Interviewer: What surface does this minibinder cover?

Designer: It lies along an exposed strand and the neighbouring helices and loops of its target, an NAD-dependent epimerase/dehydratase domain-containing protein from rosids. All structures and outcomes here are computed predictions, untested by experiment.

Interviewer: The target sequence is: MRNVGLIRSSASYVAQEYYCLGKTVAESEALEYAKSSEFSNITVCPSIIIGPPLQPTMNASSLFLLTLLKGGIESLENKARPVVDVRDVAEALLLAYEKPEAKGRYICTSYVLRMQDLVNKLKSLYPNYNYPKSFTAIEEDVKMSSEKLQNLGWKYRPLDETIVDAVKRYEESGFLSKD

The starting binder is: MTALERLVDYLQYIFRLEPRVRVLRAERNERGEGVLTIRIDGELFILIIRPAPGYEEDDPLAYAEITLIRPAR

In silico complex, binder last:
């Protein structure tokens, strides 16, 4: 159970948020919403989130791709990484809102990327960066399935779209030279 | 800034691009979890963003869980 505040219950916390939104919510409506605090909870559990970065600080999801593009890595472990575009995570949350049957926990992942395969795809899209030259074998396997979420109607965008959008944002934000 | 804080900022940014969603508030509760208050098609929801198994504060590959609190019907 989550404690939404040391001073107040979850229902009280929700009612307080309504009051903080100002005059647009009547007091009785806020209290009625708080009394229905027996919410249907849906949890989305994303894998490694990638996609276009926020400025100015690289977040965890952005460093993944940028590190490969910036060069200076001679050898890389060929690890398998489950990934998902942040925009597809947002769509999963909207889908959970839309589907009354949505409940419980949903693994939210799209692709499992071996580092060598990812680097090869980056080379085909952006041949002029200084990519790792060799890969050490690793036996690690990753089993992560979003089948339950996909059965709810969730779809994820093509990997190339995620990569292209991310690199465009890196260049626009000055994290990468366009050369 | 922690990996969790960066994720909250990232989701906030992406939701602000979504025309169906209005982000009203982003804050951190006493447990250190991210709390996003949003409207989806005018309805109020709360997202709780918290560490998941395997979460490490300085790991760029950190995992999180995002719980959507929706009203019971």
């Amino acid at each position: 159970m989550r404690n939404v505040g040391l001073i107040r219950s979850s229902a009280s916390y929700v009612a307080q948020e309504y009051y903080c939104l100002g005059k647009t919510v009547a007091e009785s409506e806020a209290l009625e919403y708080a009394k229905s605090s027996e919410f249907s909870n849906i949890t989305v559990c994303p894998s490694i989130i990638i996609g276009p970065p926020l400025q100015p600080t690289m977040n965890a999801s952005s460093l993944f791709l940028l590190t490969l593009l910036k060069g200076g890595i001679e050898s890389l472990e060929n690890k398998a990484r489950p990934v998902v575009d942040v925009r597809d995570v947002a769509e999963a949350l909207l889908l959970a809102y839309e589907k009354p049957e949505a409940k419980g926990r949903y693994i939210c992942t799209s692709y499992v990327l071996r580092m060598q395969d990812l680097v090869n795809k980056l080379k085909s899209l952006y041949p002029n960066y200084n990519y790792p030259k060799s890969f050490t074998a690793i036996e690690e396997d990753v089993k992560m399935s979003s089948e339950k979420l996909q059965n709810l109607g969730w779809k994820y965008r093509p990997l190339d779209e995620t990569i292209v959008d991310a690199v465009k944002r890196y260049e626009e934000s000055g994290f990468l030279s366009k050369d | 800034m922690t990996a969790l804080e960066r994720l909250v900022d990232y989701l906030q940014y992406i939701f602000r691009l979504e025309p169906r969603v209005r982000v009203l508030r982003a804050e951190r509760n006493e447990r250190g979890e991210g709390v996003l208050t949003i409207r989806i098609d005018g309805e109020l929801f709360i997202l709780i963003i918290r560490p998941a198994p395997g979460y490490e504060e300085d790991d760029p590959l950190a995992y999180a869980e995002i719980t959507l609190i929706r009203p019971a019907r």

The first mutation in the binder is Asp9Ala, at a helix position that only grazes target Leu54. What happens?

Designer: It is predicted to be neutral, so the baseline, our best design so far, stays. The pose shifts, but alanine remains just as peripheral.

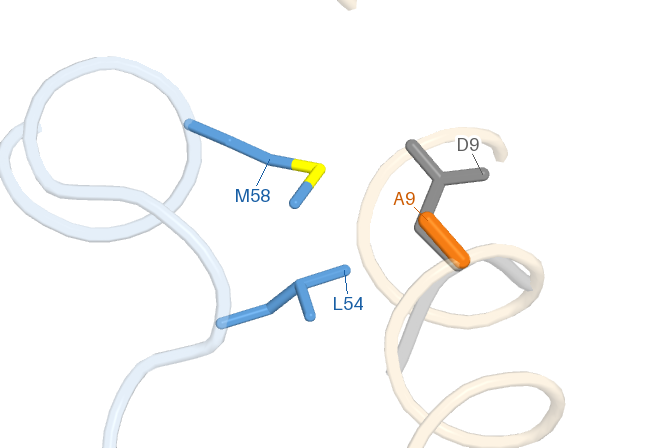
Asp9Ala near target Leu54 and Met58, with the old binder overlaid on the new pose, the old side chain gray, the new orange and target residues blue. The close-ups each come from a single predicted structure, whose polar contacts are dashed; the discussion ignores those that don't recur across predictions.

Interviewer: And Leu11Arg + Glu43Met? The helix leucine brushes target Val86, and the strand glutamate brushes target Tyr97.

Designer: The pair scores below the baseline. Arginine finds no steady partner, methionine stays marginal, and the pose shifts, separating binder Tyr10 from target Pro52. A charge near nonpolar surface may be responsible, but neither mutation is isolated.

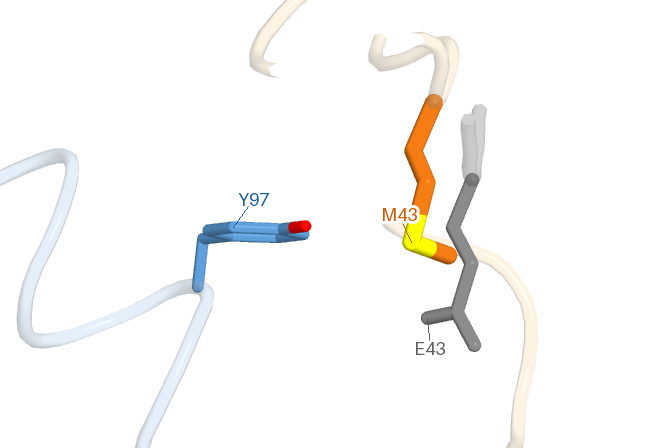
Glu43Met beside target Tyr97.

Interviewer: Next is Tyr13Val + Phe45Tyr. The helix tyrosine touches target Leu54 and hydrogen-bonds to target Arg169, while the strand phenylalanine rests against target Tyr97.

Designer: The modelled interface deteriorates. Valine touches target Leu54 and Gln55, and the new tyrosine still meets target Tyr97. The lost hydrogen bond may matter, though either mutation could contribute.

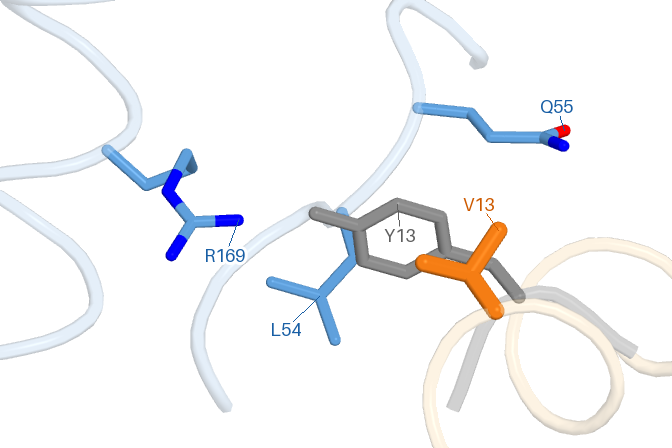
Tyr13Val with target Leu54, Gln55 and Arg169.

Interviewer: What about Glu65Lys, in the fourth strand? The glutamate forms a salt bridge with target Arg105.

Designer: This is expected to be a much weaker binder. Lysine puts a positive charge beside that arginine, and the pose shifts. Attraction probably turns into repulsion.

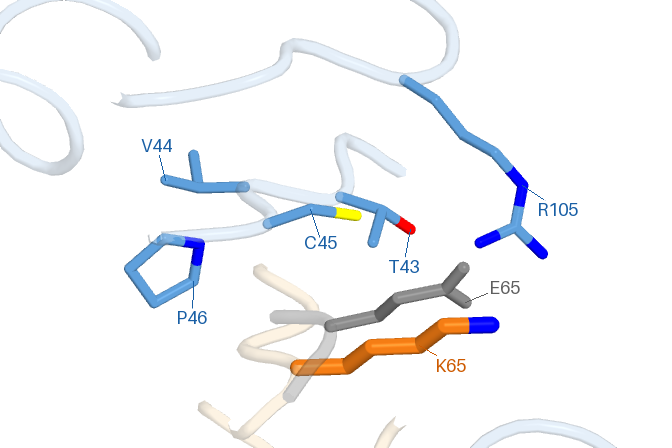
Glu65Lys with target Arg105, Thr43 and Cys45.

Interviewer: Asp41Leu + Leu61Ser changes two loops. The aspartate hydrogen-bonds to target Tyr97, and the original leucine contacts target Ile48 and Arg81.

Designer: Together they are predicted to be deleterious. The pose shifts, packing replaces the hydrogen bond, and serine retains only target Ile48. Either loss could explain it.

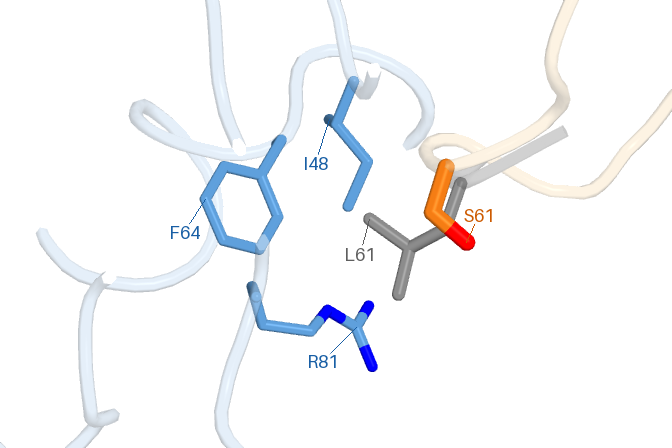
Leu61Ser with target Ile48, Phe64 and Arg81.

Interviewer: How does Arg31Asn + Ala72Val fare? Both sit in loops, the arginine skimming target Arg2 and the alanine skimming target Glu38 and Phe39.

Designer: The modelled interface improves, and this becomes the baseline. Asparagine makes no steady contact, while valine lies against target Glu38, Phe39 and Ser40, with a backbone hydrogen bond to that glutamate. Extended strand pairing may help, but this step cannot separate the two mutations.

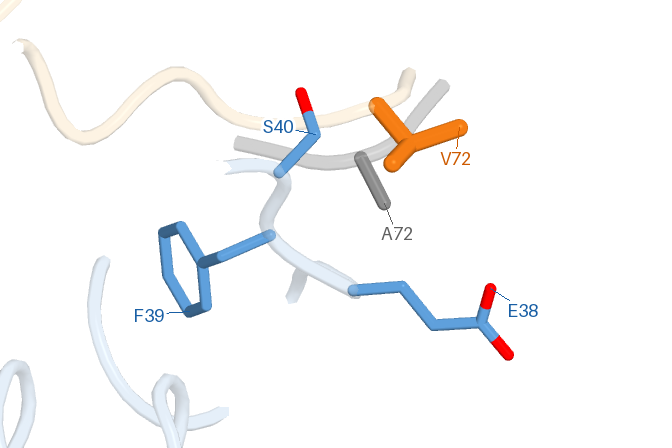
Ala72Val with target Glu38, Phe39 and Ser40.

Interviewer: What does Leu61Ser do alone? In this baseline the leucine touches target Ile48, Phe64 and Arg81.

Designer: It scores below the baseline. Serine keeps only target Ile48, apparently giving up packing with nothing to replace it.

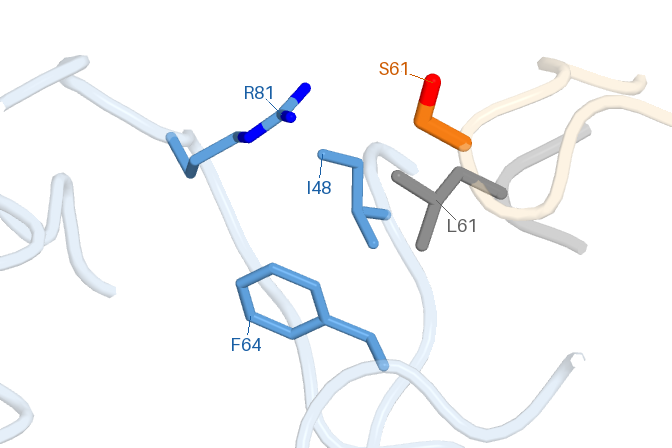
Leu61Ser beside target Ile48, Phe64 and Arg81.

Interviewer: And Tyr63Phe, where a loop tyrosine lies against target Ser47 and Ile48?

Designer: The prediction is essentially unchanged, and tyrosine stays. Phenylalanine keeps both contacts, suggesting that the hydroxyl adds little.

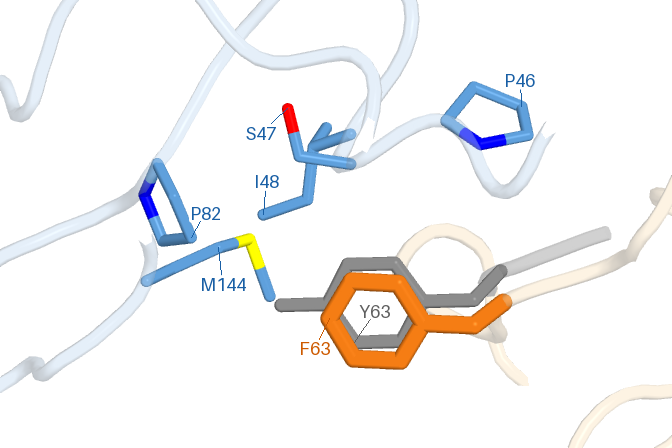
Tyr63Phe with target Ser47, Ile48 and Pro82.

Interviewer: Leu61Asp returns to the leucine that touches target Ile48, Phe64 and Arg81.

Designer: It is predicted to be neutral and is not kept. Aspartate still touches target Ile48 and forms salt bridges with target Lys79 and Arg81. These plausibly repay the lost packing, as uncharged serine cannot.

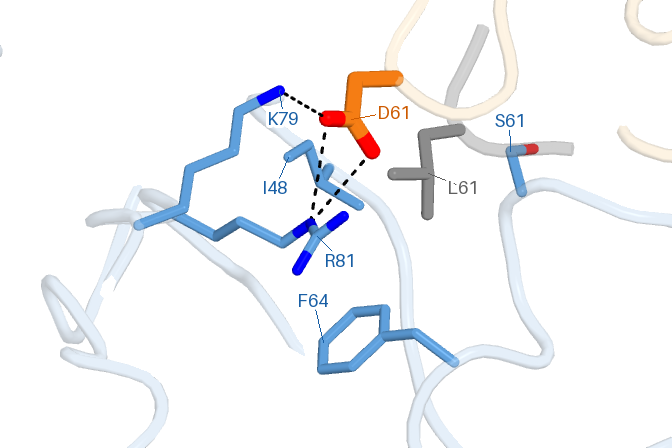
Leu61Asp with target Ile48, Lys79 and Arg81.

Interviewer: What about Ile66Gly? This fourth-strand isoleucine pairs its backbone with target Val44 and contacts target Pro46 and Leu93.

Designer: It scores far below the baseline. The binder cannot be placed reliably, so its new contacts are unknown. Glycine removes a hydrophobic side chain and probably loosens the pairing strand.

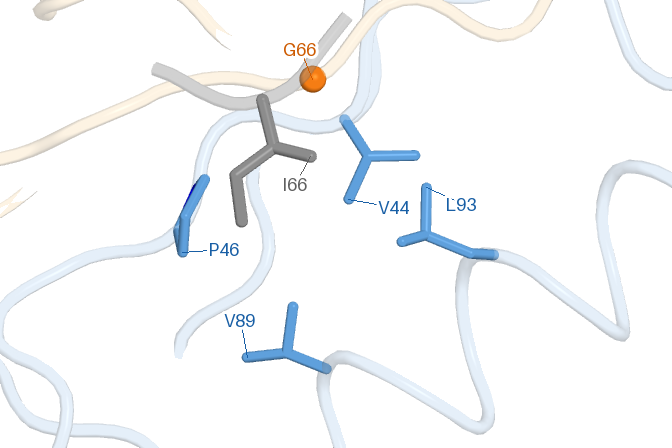
Ile66Gly with target Val44, Pro46 and Leu93.

Interviewer: Arg6Phe replaces a helix arginine that touches target Met58 and Asn59 and hydrogen-bonds to that methionine's backbone.

Designer: A weaker binder is expected. Phenylalanine retains only target Asn59, and binder Ile14 loses target Val86. This target loop may prefer a flexible hydrogen-bond donor to a nonpolar ring.

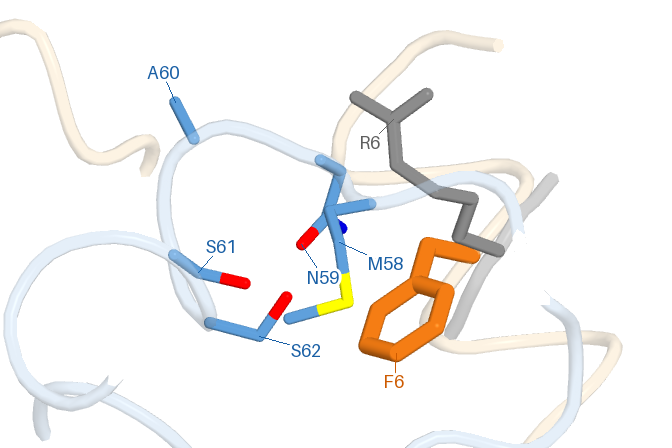
Arg6Phe with target Met58 and Asn59.

Interviewer: And Ala64Phe? This fourth-strand alanine hardly reaches target Val44, Cys45 and Pro46.

Designer: It is predicted to be beneficial and joins the baseline. Phenylalanine touches those residues just as lightly, and some packing elsewhere disappears, so the contacts do not explain the gain.

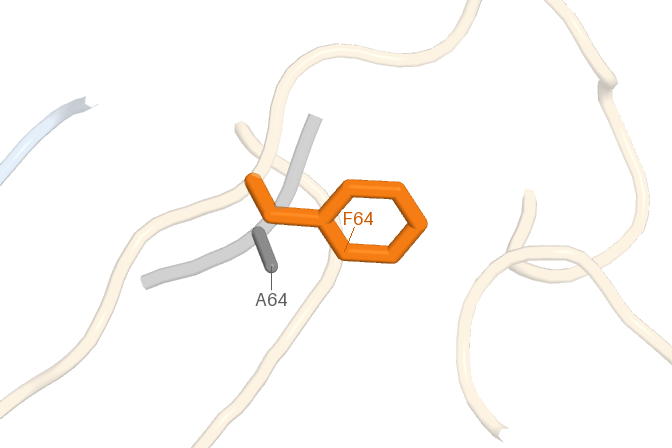
Ala64Phe, with no target residue close enough to draw.

Interviewer: Pro60Met changes a loop proline in faint contact with target Ala60.

Designer: The modelled interface deteriorates, although methionine reaches target Leu63 and binder Leu61 gains packing. Perhaps proline's rigidity is worth more than the added contacts.

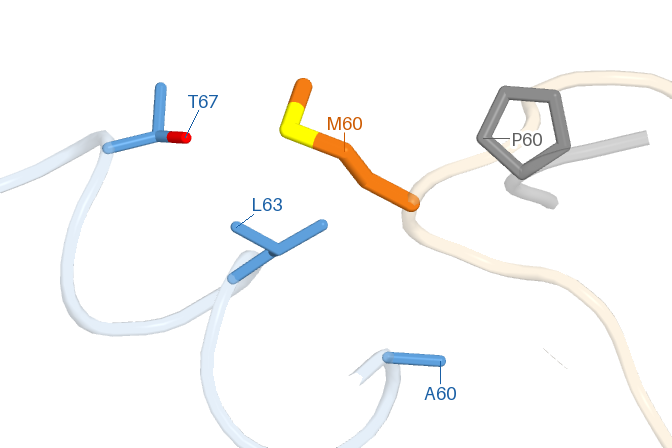
Pro60Met with target Ala60, Leu63 and Thr67.

Interviewer: What of Asp9Ala + Val72Ala? The aspartate grazes target Leu54, while the valine contacts target Glu38, Phe39 and Ser40.

Designer: This step scores about level with the baseline, which stays. Binder Ala9 remains peripheral, and binder Ala72 keeps its packing and backbone bond with target Glu38 only. Valine's extra contacts therefore seem dispensable in this setting.

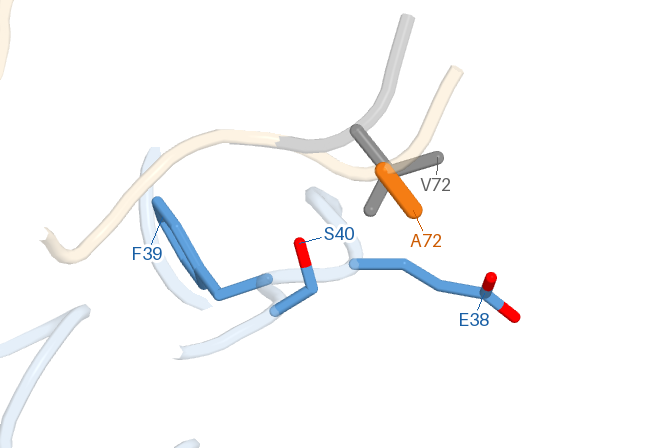
Val72Ala with target Glu38, Phe39 and Ser40.

Interviewer: Leu68Trp alters a fourth-strand leucine that pairs its backbone with target Ile42 and sits against target Ala96 and Tyr97.

Designer: It is predicted to be strongly deleterious. Tryptophan keeps the backbone bond but touches target Leu93 and Tyr97, and binder Tyr10 and Leu44 each lose a contact. The ring is probably too bulky for this space between target strand and helix.

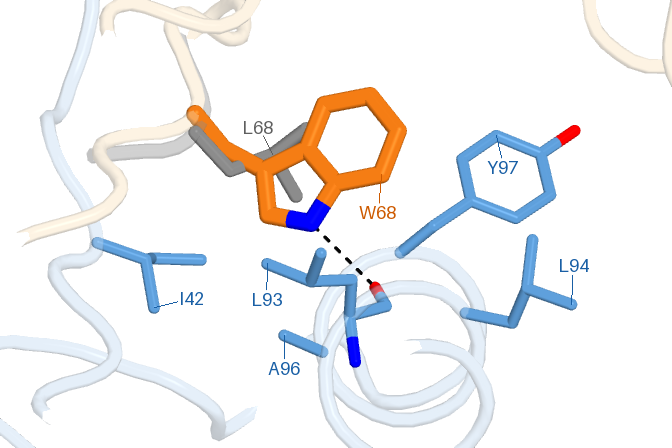
Leu68Trp with target Ile42, Leu93, Ala96 and Tyr97.

Interviewer: And Tyr10Asp + Asn31Arg? The helix tyrosine touches target Ile49, Pro52, Leu54 and Val86 and hydrogen-bonds to the backbone of target Gly51 and Pro52. The asparagine has no steady partner.

Designer: The pair is predicted to be neutral and is not kept. Aspartate touches target Leu54 and hydrogen-bonds to target Asn59, while arginine stays unengaged. The pose shifts, bringing binder Leu11 against target Ala90 and Leu93, which may compensate for the lost ring.

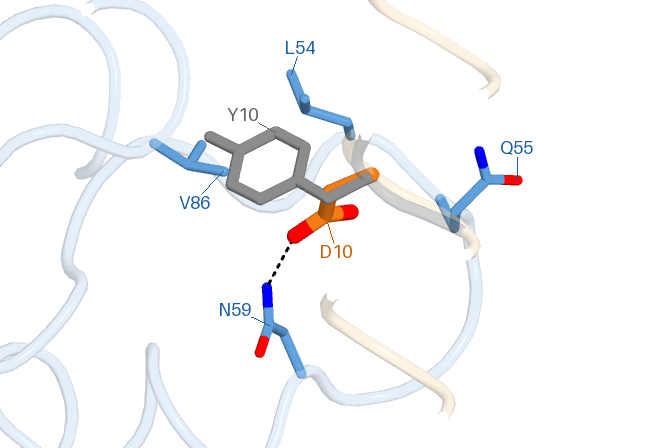
Tyr10Asp with target Leu54, Asn59 and Val86, the old binder overlaid on the new pose.

Interviewer: Which design ranks highest overall?

Designer: The one carrying Arg31Asn + Ala64Phe + Ala72Val, which scores far above the start and has a confidently predicted interface. Its sequence is: MTALERLVDYLQYIFRLEPRVRVLRAERNENGEGVLTIRIDGELFILIIRPAPGYEEDDPLAYFEITLIRPVR

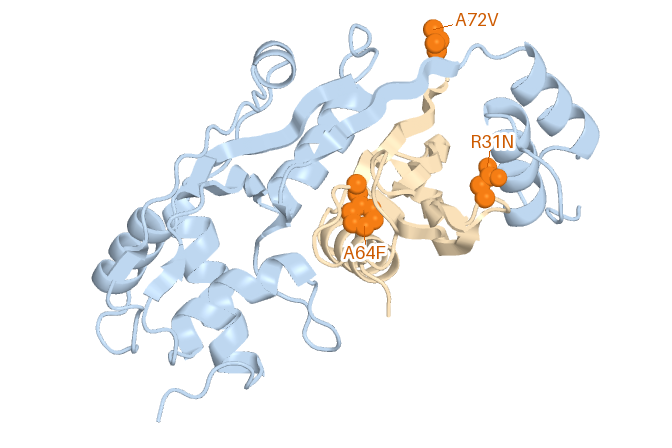
The whole final complex, with the target pale blue, the binder pale orange and side chains that differ from the start as orange spheres.

Interviewer: So what does this target want from a binder?

Designer: The predictions favor a strand that pairs with the target backbone from Glu38 to Val44. On that strand, binder position 65 wants a negative charge facing target Arg105, position 66 a hydrophobic side chain against target Leu93, and position 68 something leucine-sized. Lysine, glycine and tryptophan, respectively, bring the largest predicted losses. Phenylalanine is favored at binder position 64, for unclear reasons. Binder Asn31 and Val72 help as a pair, though neither is shown to be essential.

Elsewhere on the binder, the predictions favor arginine over phenylalanine at 6, proline over methionine at 60, and either leucine's packing or aspartate's charge over serine at 61. Binder positions 9 and 63 tolerate the changes tried, and even the well-connected Tyr10 can be replaced in one combination, so abundant contacts alone do not make a residue indispensable.